A Minibinder for the UPF0102 Protein NBH19_12730

The binder covers a largely helical surface of NBH19_12730, a UPF0102 protein from an unclassified Ciceribacter. One target helix runs from lysine and arginines into a hydrophobic stretch, with strands and loops alongside. All structures and binding outcomes here are computed, and none has been measured.

Target sequence: MSEIRSGKRRNIRPGPDRGRVKAERRGRLSEYVAALYLLLKGYRIVAMRYRSRGGEVDIIARRGGLIALVEVKARRSAAQSVDAVGFSSQQRIRSAGDHWLSRQRDAAALSVRCDIVAIVPGRWPKHFMDAF

The starting design, an 88-residue minibinder and the first lead, meets it through its second and third helices: EEEEEEEDDFDFNEEALKAFLKNRKEVVITMLKLHMKVFDLIDKIEEGDGDDEDDDEEIAKVERLVFELMVKWRRLFRILRRLRRRLQ

Co-folded model of the target and the binder:
């Protein structure tokens, strides 16, 4: 029995936390990139990380009477494809959008669009309007 | 709610319009520079092995700059609204 006591050498933070922290930081920065991009396109950012009981949406943006519910897709490289938003995620985004709309006095005059903004380092964001 | 956006005594004339256009250009250029800086920061974080304090400080700086740009953009939009009102 030549087992080394495995627990003693783990005073250093192990790998799962590092990868999760990096992904979280990338996600936050990607949302800021998307927000800046939308500002440059003439939108006003109404909410970021808007949450309701039934869902959440990364960005709610407005231009005139149009409300864009924006999902931000962060990719590490241009070779990585942008996946479609799954049905469950679509329902959660629309639920959060409906909740936000219910709080607006002019809701009947607003149009809603569901968009994707894809972020790839070193490239301009891609804005997929009416993506779902 | 932005009701405190009462009218200032800001008179639009040729010099005010020139200043507005210059300020808009500067804000756009700053947004573009910040956009590139954020991508550099993402690359730095992906290459690093866990120097979390420096990364958190850099992210906080980005957050402050983004907030400042949102404020400046809102002010420019308010000025533009007043300009349209005066031209009517």
């Amino acid at each position: 029995m030549s087992e080394i006591r495995s627990g003693k050498r783990r005073n250093i933070r192990p790998g799962p936390d590092r990868g999760r922290v990096k992904a979280e930081r990338r996600g936050r920065l990607s949302e800021y990139v998307a927000a800046l991009y939308l500002l440059l396109k003439g939108y006003r950012i109404v909410a970021m990380r808007y949450r309701s009981r039934g869902g959440e949406v990364d960005i709610i943006a407005r231009r005139g009477g149009l409300i864009a519910l924006v999902e931000v897709k962060a990719r590490r490289s241009a070779a990585q494809s942008v996946d479609a938003v799954g049905f469950s995620s679509q329902q959660r985004i629309r639920s959060a959008g409906d909740h936000w709309l219910s709080r607006q006095r002019d809701a009947a005059a607003l149009s809603v669009r569901c968009d994707i903004v894809a972020i790839v380092p070193g490239r301009w964001p891609k804005h997929f309007m009416d993506a779902f | 709610e932005e009701e405190e956006e009462e009218e200032d005594d800001f008179d639009f004339n040729e010099e005010a319009l020139k200043a507005f256009l210059k300020n808009r250009k500067e804000v756009v250029i700053t947004m573009l520079k910040l956009h590139m800086k954020v991508f550099d920061l993402i690359d730095k974080i992906e290459e690093g092995d866990g120097d979390d304090e420096d990364d958190d400080e850099e992210i906080a700086k980005v957050e402050r700059l983004v907030f400042e740009l949102m404020v400046k953009w809102r002010r420019l939009f308010r000025i533009l609204r007043r300009l349209r009102r005066r031209l009517q």

E63R replaces the binder's Glu63, which packs against and hydrogen-bonds to target Tyr32. Does it make a better binder? Yes, by prediction, and it becomes the current lead. Arg63 keeps only the packing, so the hydrogen bond seems dispensable. Binder His35 gains target Leu36 and Tyr37 while binder Phe39 loses Val120 and Pro121, so the benefit may come from a shift in seating.

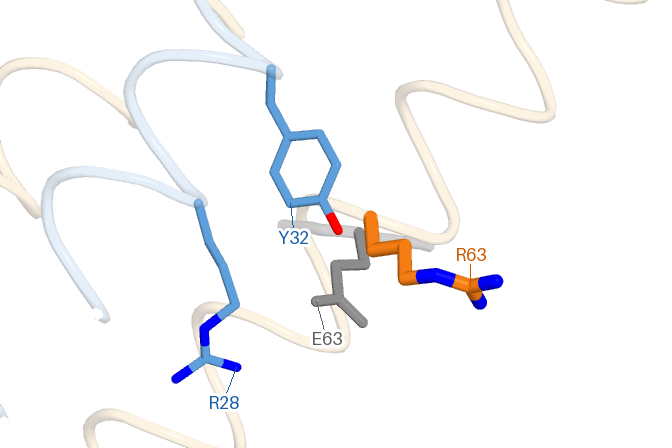
E63R near target Arg28 and Tyr32, with the old side chain gray, the new one orange and target residues blue. Only one of the repeated predictions is pictured each time, with dashes for its possible hydrogen bonds; the text counts only contacts that most of the models share.

I42V/V62K changes two binder residues resting on target Leu29; Ile42 also reaches Pro121, and Val62 reaches Tyr32. Is the variant tighter or looser than the current lead? Far looser in the prediction, with no dependable pose. Lost bulk or a buried charge could each disturb the packing around Leu29.

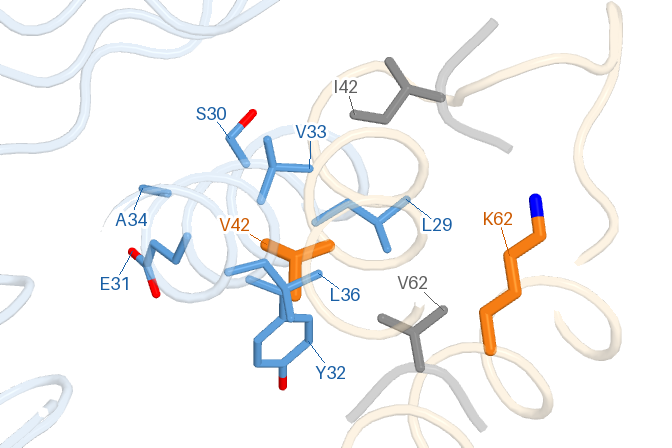
I42V/V62K on the earlier design's pose, near target Leu29, Tyr32 and Val33.

L32P/V66H replaces binder Leu32, against target Leu40, and binder Val66, against Tyr32 and Leu36. Does it at least match the current lead? No, it is predicted to fall far short, and its placement is uncertain. Proline may break the helix, and histidine may be too large and polar for valine's place.

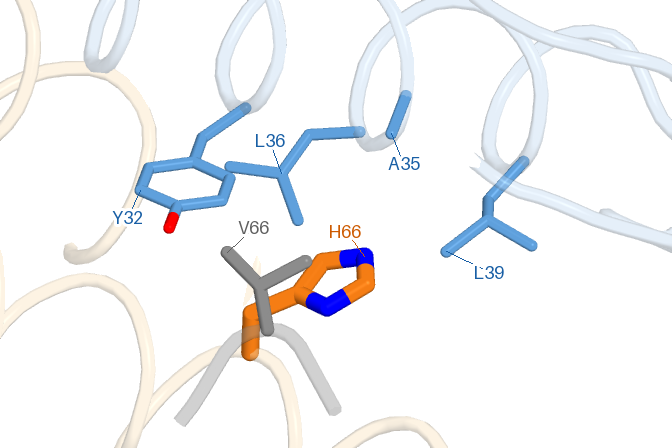
V66H on the earlier design's pose, near target Tyr32, Leu36 and Leu39.

L32K/H35F/R63L alters the binder's contacts with target Leu40 and Tyr32, along with its His35, which touches target Val33, Leu36, Tyr37, Trp124 and Pro125. Is it worse at binding? Yes, predicted to be much worse. No reliable complex emerges; a charge beside Leu40 or a crowded phenyl ring are possible causes.

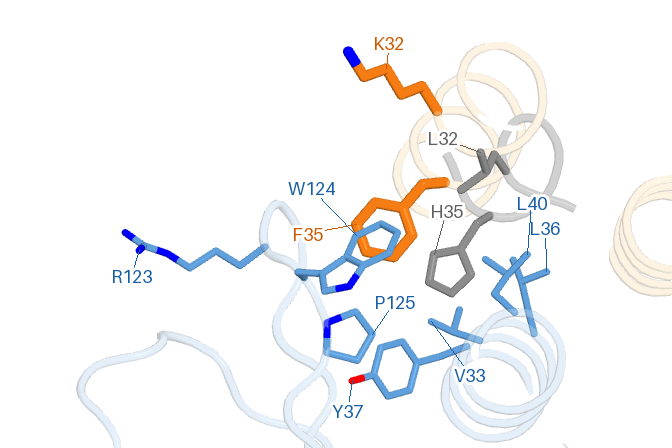
H35F and L32K near target Leu36, Tyr37, Leu40 and Trp124.

In M31I/V38T/M70I, the binder's Met31 starts on target Leu39 and Leu40, its Val38 on Leu29 and Val33, and its Met70 on Ile45 and Met48. Do these replacements improve binding? Yes, in the model, and all three pass into the current lead. Ile31 adds target Leu36, Thr38 keeps valine's partners, and Ile70 retains only Ile45. Binder Arg74 gains a hydrogen bond to the backbone of target Ile45. Less flexible side chains may fit more snugly, though no single replacement can take the credit.

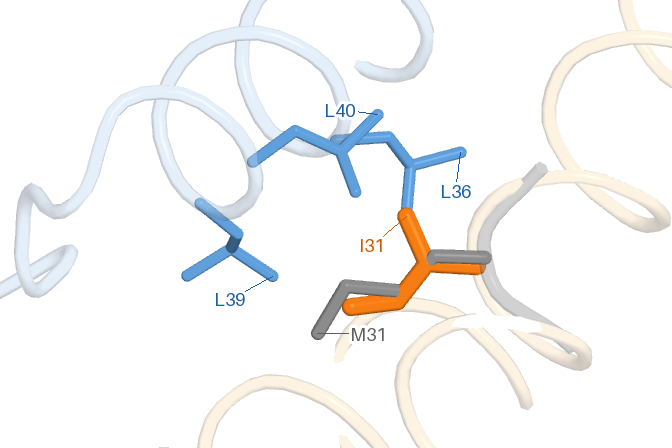
M31I near target Leu36, Leu39 and Leu40.

W73F replaces binder Trp73, which packs on target Leu39 and hydrogen-bonds to the backbone of Tyr43. Is the variant tighter or looser? Looser, as computed. Phe73 still meets Leu39 but lacks the indole NH, so the missing hydrogen bond is a likely cause.

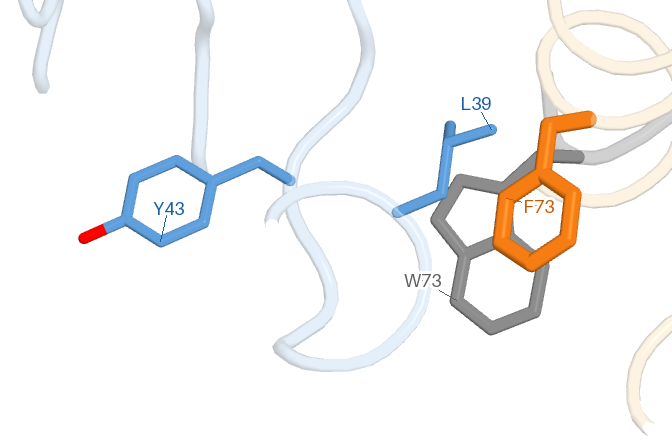
W73F near target Leu39 and Tyr43.

E46Y/W73F pairs that replacement with one at binder Glu46, which forms a salt bridge with target Arg26 and a backbone hydrogen bond with Lys22. Does it hold level with the current lead? No, predicted binding falls far below, and no trustworthy pose remains. Losing polar links at both ends of the interface may be too much.

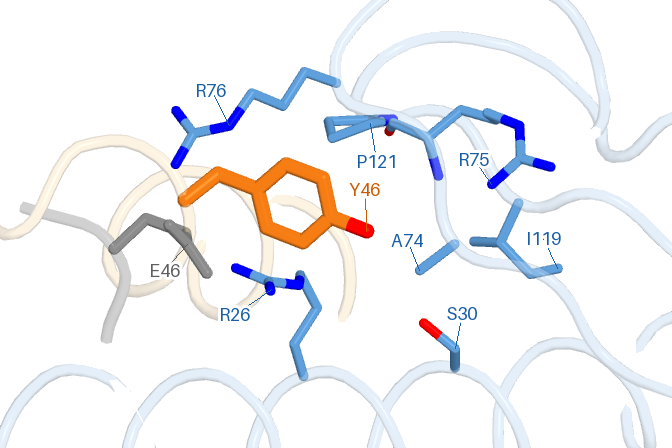
E46Y near target Arg26, Arg76 and Pro121.

E53H/I59R changes binder Glu53, which has no steady partner, and binder Ile59, which lies against target Arg25, Arg28 and Leu29. Is it a worse binder? Yes, by a wide predicted margin. The model cannot place it reliably, plausibly because Arg59 brings positive charge between two target arginines.

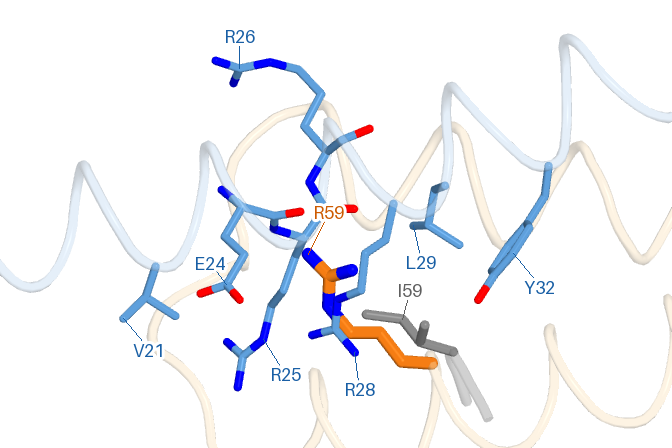
I59R on the earlier design's pose, near target Arg25, Arg28 and Leu29.

L69D replaces binder Leu69, which only grazes target Leu36 and Leu39. Does it make a better binder? No, the prediction is far worse, without a settled pose. So light a contact hardly explains this; aspartate may be costly to bury beside leucines, or may weaken the binder's helix.

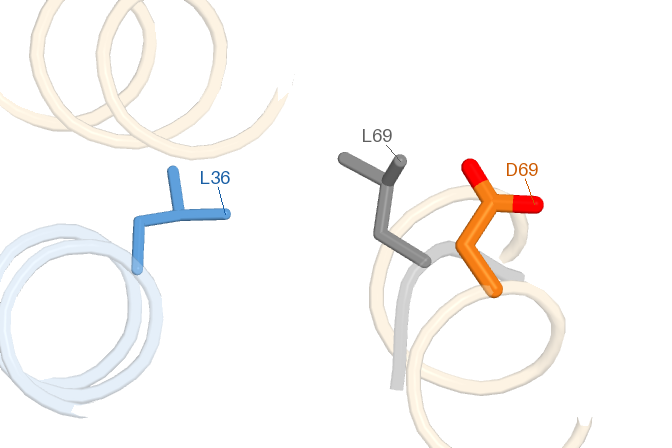
L69D on the earlier design's pose, near target Leu36.

D51N/I59L alters binder Asp51, which brushes target Arg25, and Ile59, against target Arg25, Arg28 and Leu29. Is binding tighter or looser? The model says looser. Both positions lose Arg25, and binder Asp56 loses its salt bridge to target Arg28. A poorer hold on the basic patch is a reasonable inference.

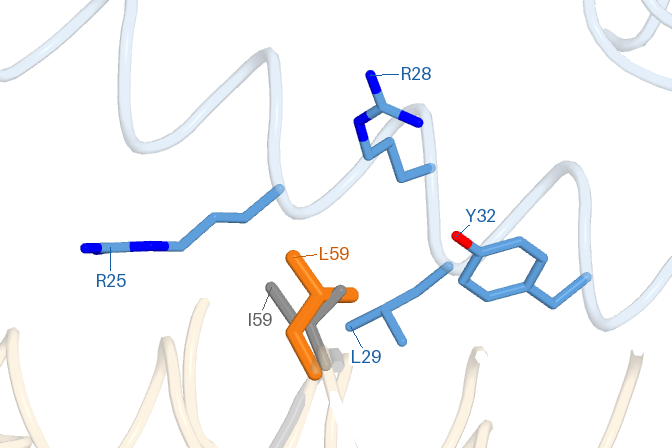
I59L near target Arg25, Arg28 and Leu29.

L69Q returns to binder Leu69 and its faint contact with target Leu36 and Leu39. Is it at least as good as the current lead? Yes, it is predicted to match it, and the lead stays. Gln69 just brushes Leu39. Polarity is evidently tolerated, suggesting that aspartate's charge or poor helix propensity caused the earlier loss.

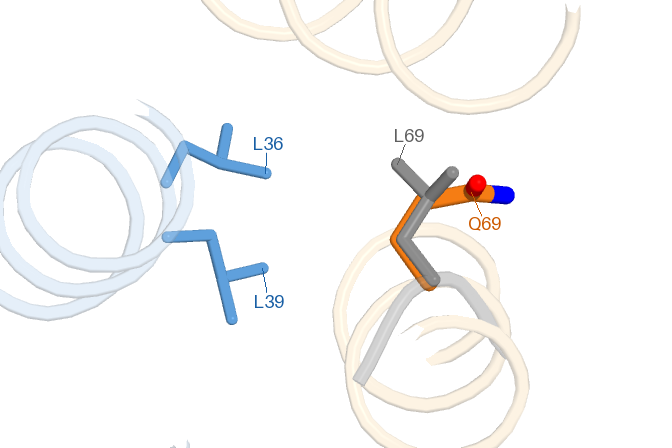
L69Q near target Leu36 and Leu39.

D49H/F77N replaces binder Asp49, with a backbone hydrogen bond to target Arg18, and binder Phe77, which rests on Gly42 and Arg44. Is it worse at binding? No, the predictions are comparable, and the lead is unchanged. Neither new residue holds a steady contact, so both positions look peripheral. Binder Trp73 moves its hydrogen bond from the backbone of target Tyr43 to that of Leu39.

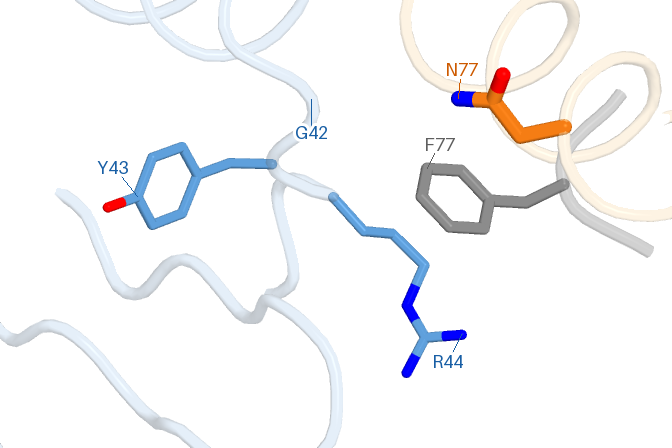
F77N near target Gly42, Tyr43 and Arg44.

E46A/V66I/R74P changes binder Glu46, paired with target Arg26; Val66, against target Tyr32 and Leu36; and Arg74, bonded to the backbone of target Ile45 but close to the like-charged Arg44. Does this improve the binder? No, predicted binding is much worse and the pose is unresolved. Proline within a helix is a natural suspect, but crowding at position 66 or the lost salt bridge could contribute.

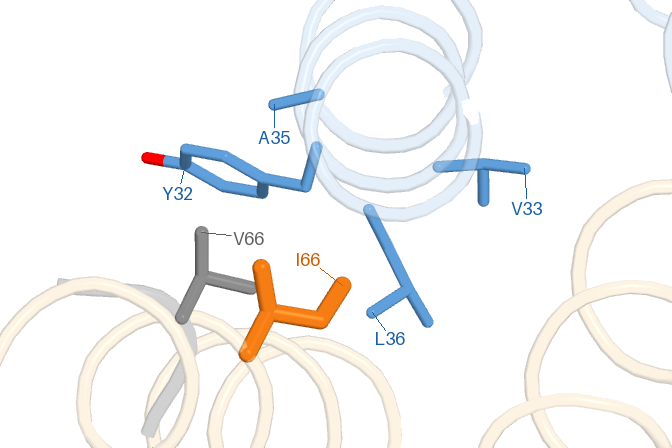
V66I near target Tyr32, Val33 and Leu36.

D52Q/I59E replaces binder Asp52, salt-bridged to target Arg25, and Ile59, on target Arg25, Arg28 and Leu29. Is it tighter or looser? Neither; predicted affinity matches the current lead, which stays. Glu59 keeps the packing and pairs with both arginines, but binder positions 52, 55 and 56 each lose a salt bridge. The gains and losses may simply cancel.

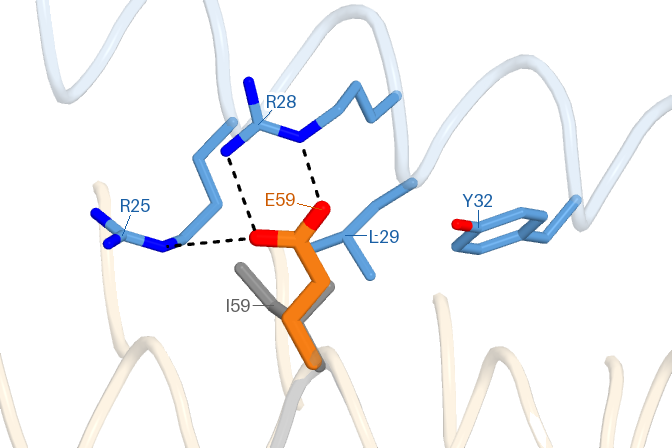
I59E near target Arg25, Arg28 and Leu29.

H35M/D55T changes binder His35, now against target Val33, Leu36 and Trp124, and binder Asp55, salt-bridged to Arg25. Does it reach the current lead's standard? Yes, it is predicted to surpass it, and takes over as lead. Met35 gives up Val33 but adds Tyr37 and Pro125, while Thr55 keeps only packing on Arg25. Flexible, nonpolar methionine probably suits this hydrophobic pocket, although neither replacement is tested alone.

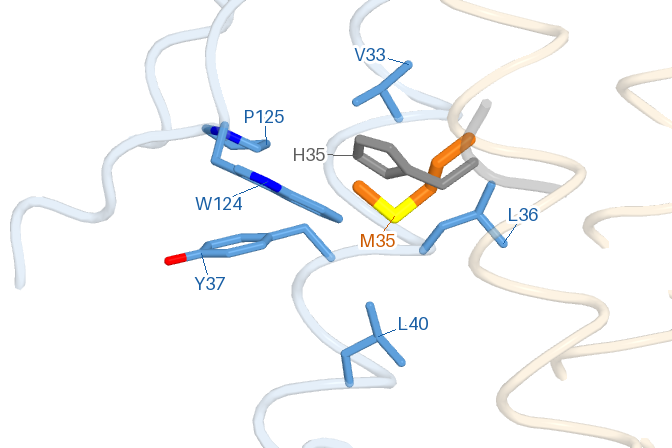
H35M near target Leu36, Tyr37, Trp124 and Pro125.

E46Y by itself replaces binder Glu46, the partner of target Arg26 and Lys22. Is it worse at binding? No, it is computed to be comparable, and the lead stands. Tyr46 packs on target Arg26, Arg76 and Pro121, perhaps making up for the salt bridge. The earlier large loss with E46Y may therefore reflect its pairing with W73F, or the different lead.

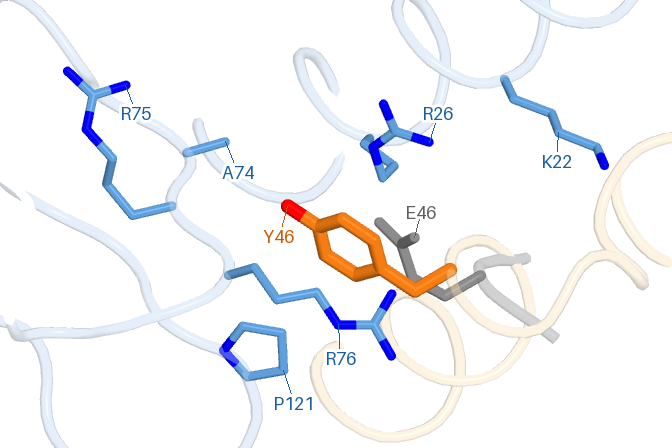
E46Y near target Arg26, Arg76 and Pro121.

The best design overall carries M31I/H35M/V38T/D55T/E63R/M70I. It is predicted to bind far better than the start, with a confidently modelled interface.

Final sequence: EEEEEEEDDFDFNEEALKAFLKNRKEVVITILKLMMKTFDLIDKIEEGDGDDEDTDEEIAKVRRLVFELIVKWRRLFRILRRLRRRLQ

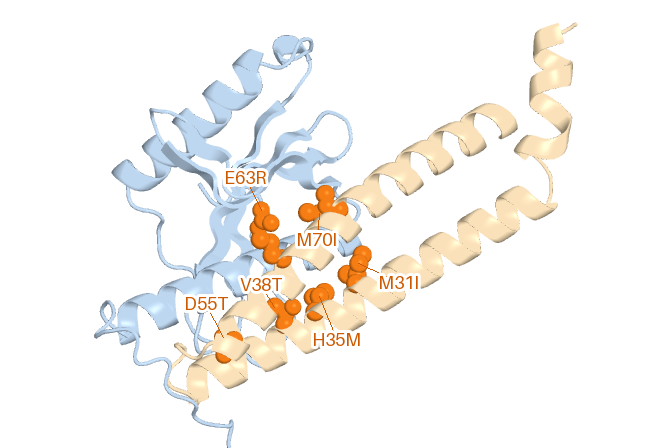
The final complex, with the target pale blue, the binder pale orange and the side chains that differ from the start as orange spheres.

The predictions favor a mainly nonpolar binder face over target Leu29, Tyr32, Val33, Leu36, Leu39 and Leu40, supplied by binder Ile31, Thr38, Ile42, Val62 and Val66. They favor methionine at binder position 35 for the Tyr37 and Trp124 pocket, arginine at 63 against Tyr32, isoleucine at 70 against target Ile45, and tryptophan at 73 to both pack and donate a backbone hydrogen bond. Several of these choices are tested only in combination.

Near the target's arginines, binder position 59 accommodates isoleucine or glutamate and position 46 glutamate or tyrosine, and individual salt bridges appear negotiable. The predictions argue against aspartate at 69 and phenylalanine at 73 and, less cleanly, against arginine at 59, lysine in the hydrophobic face and proline in either contacting helix.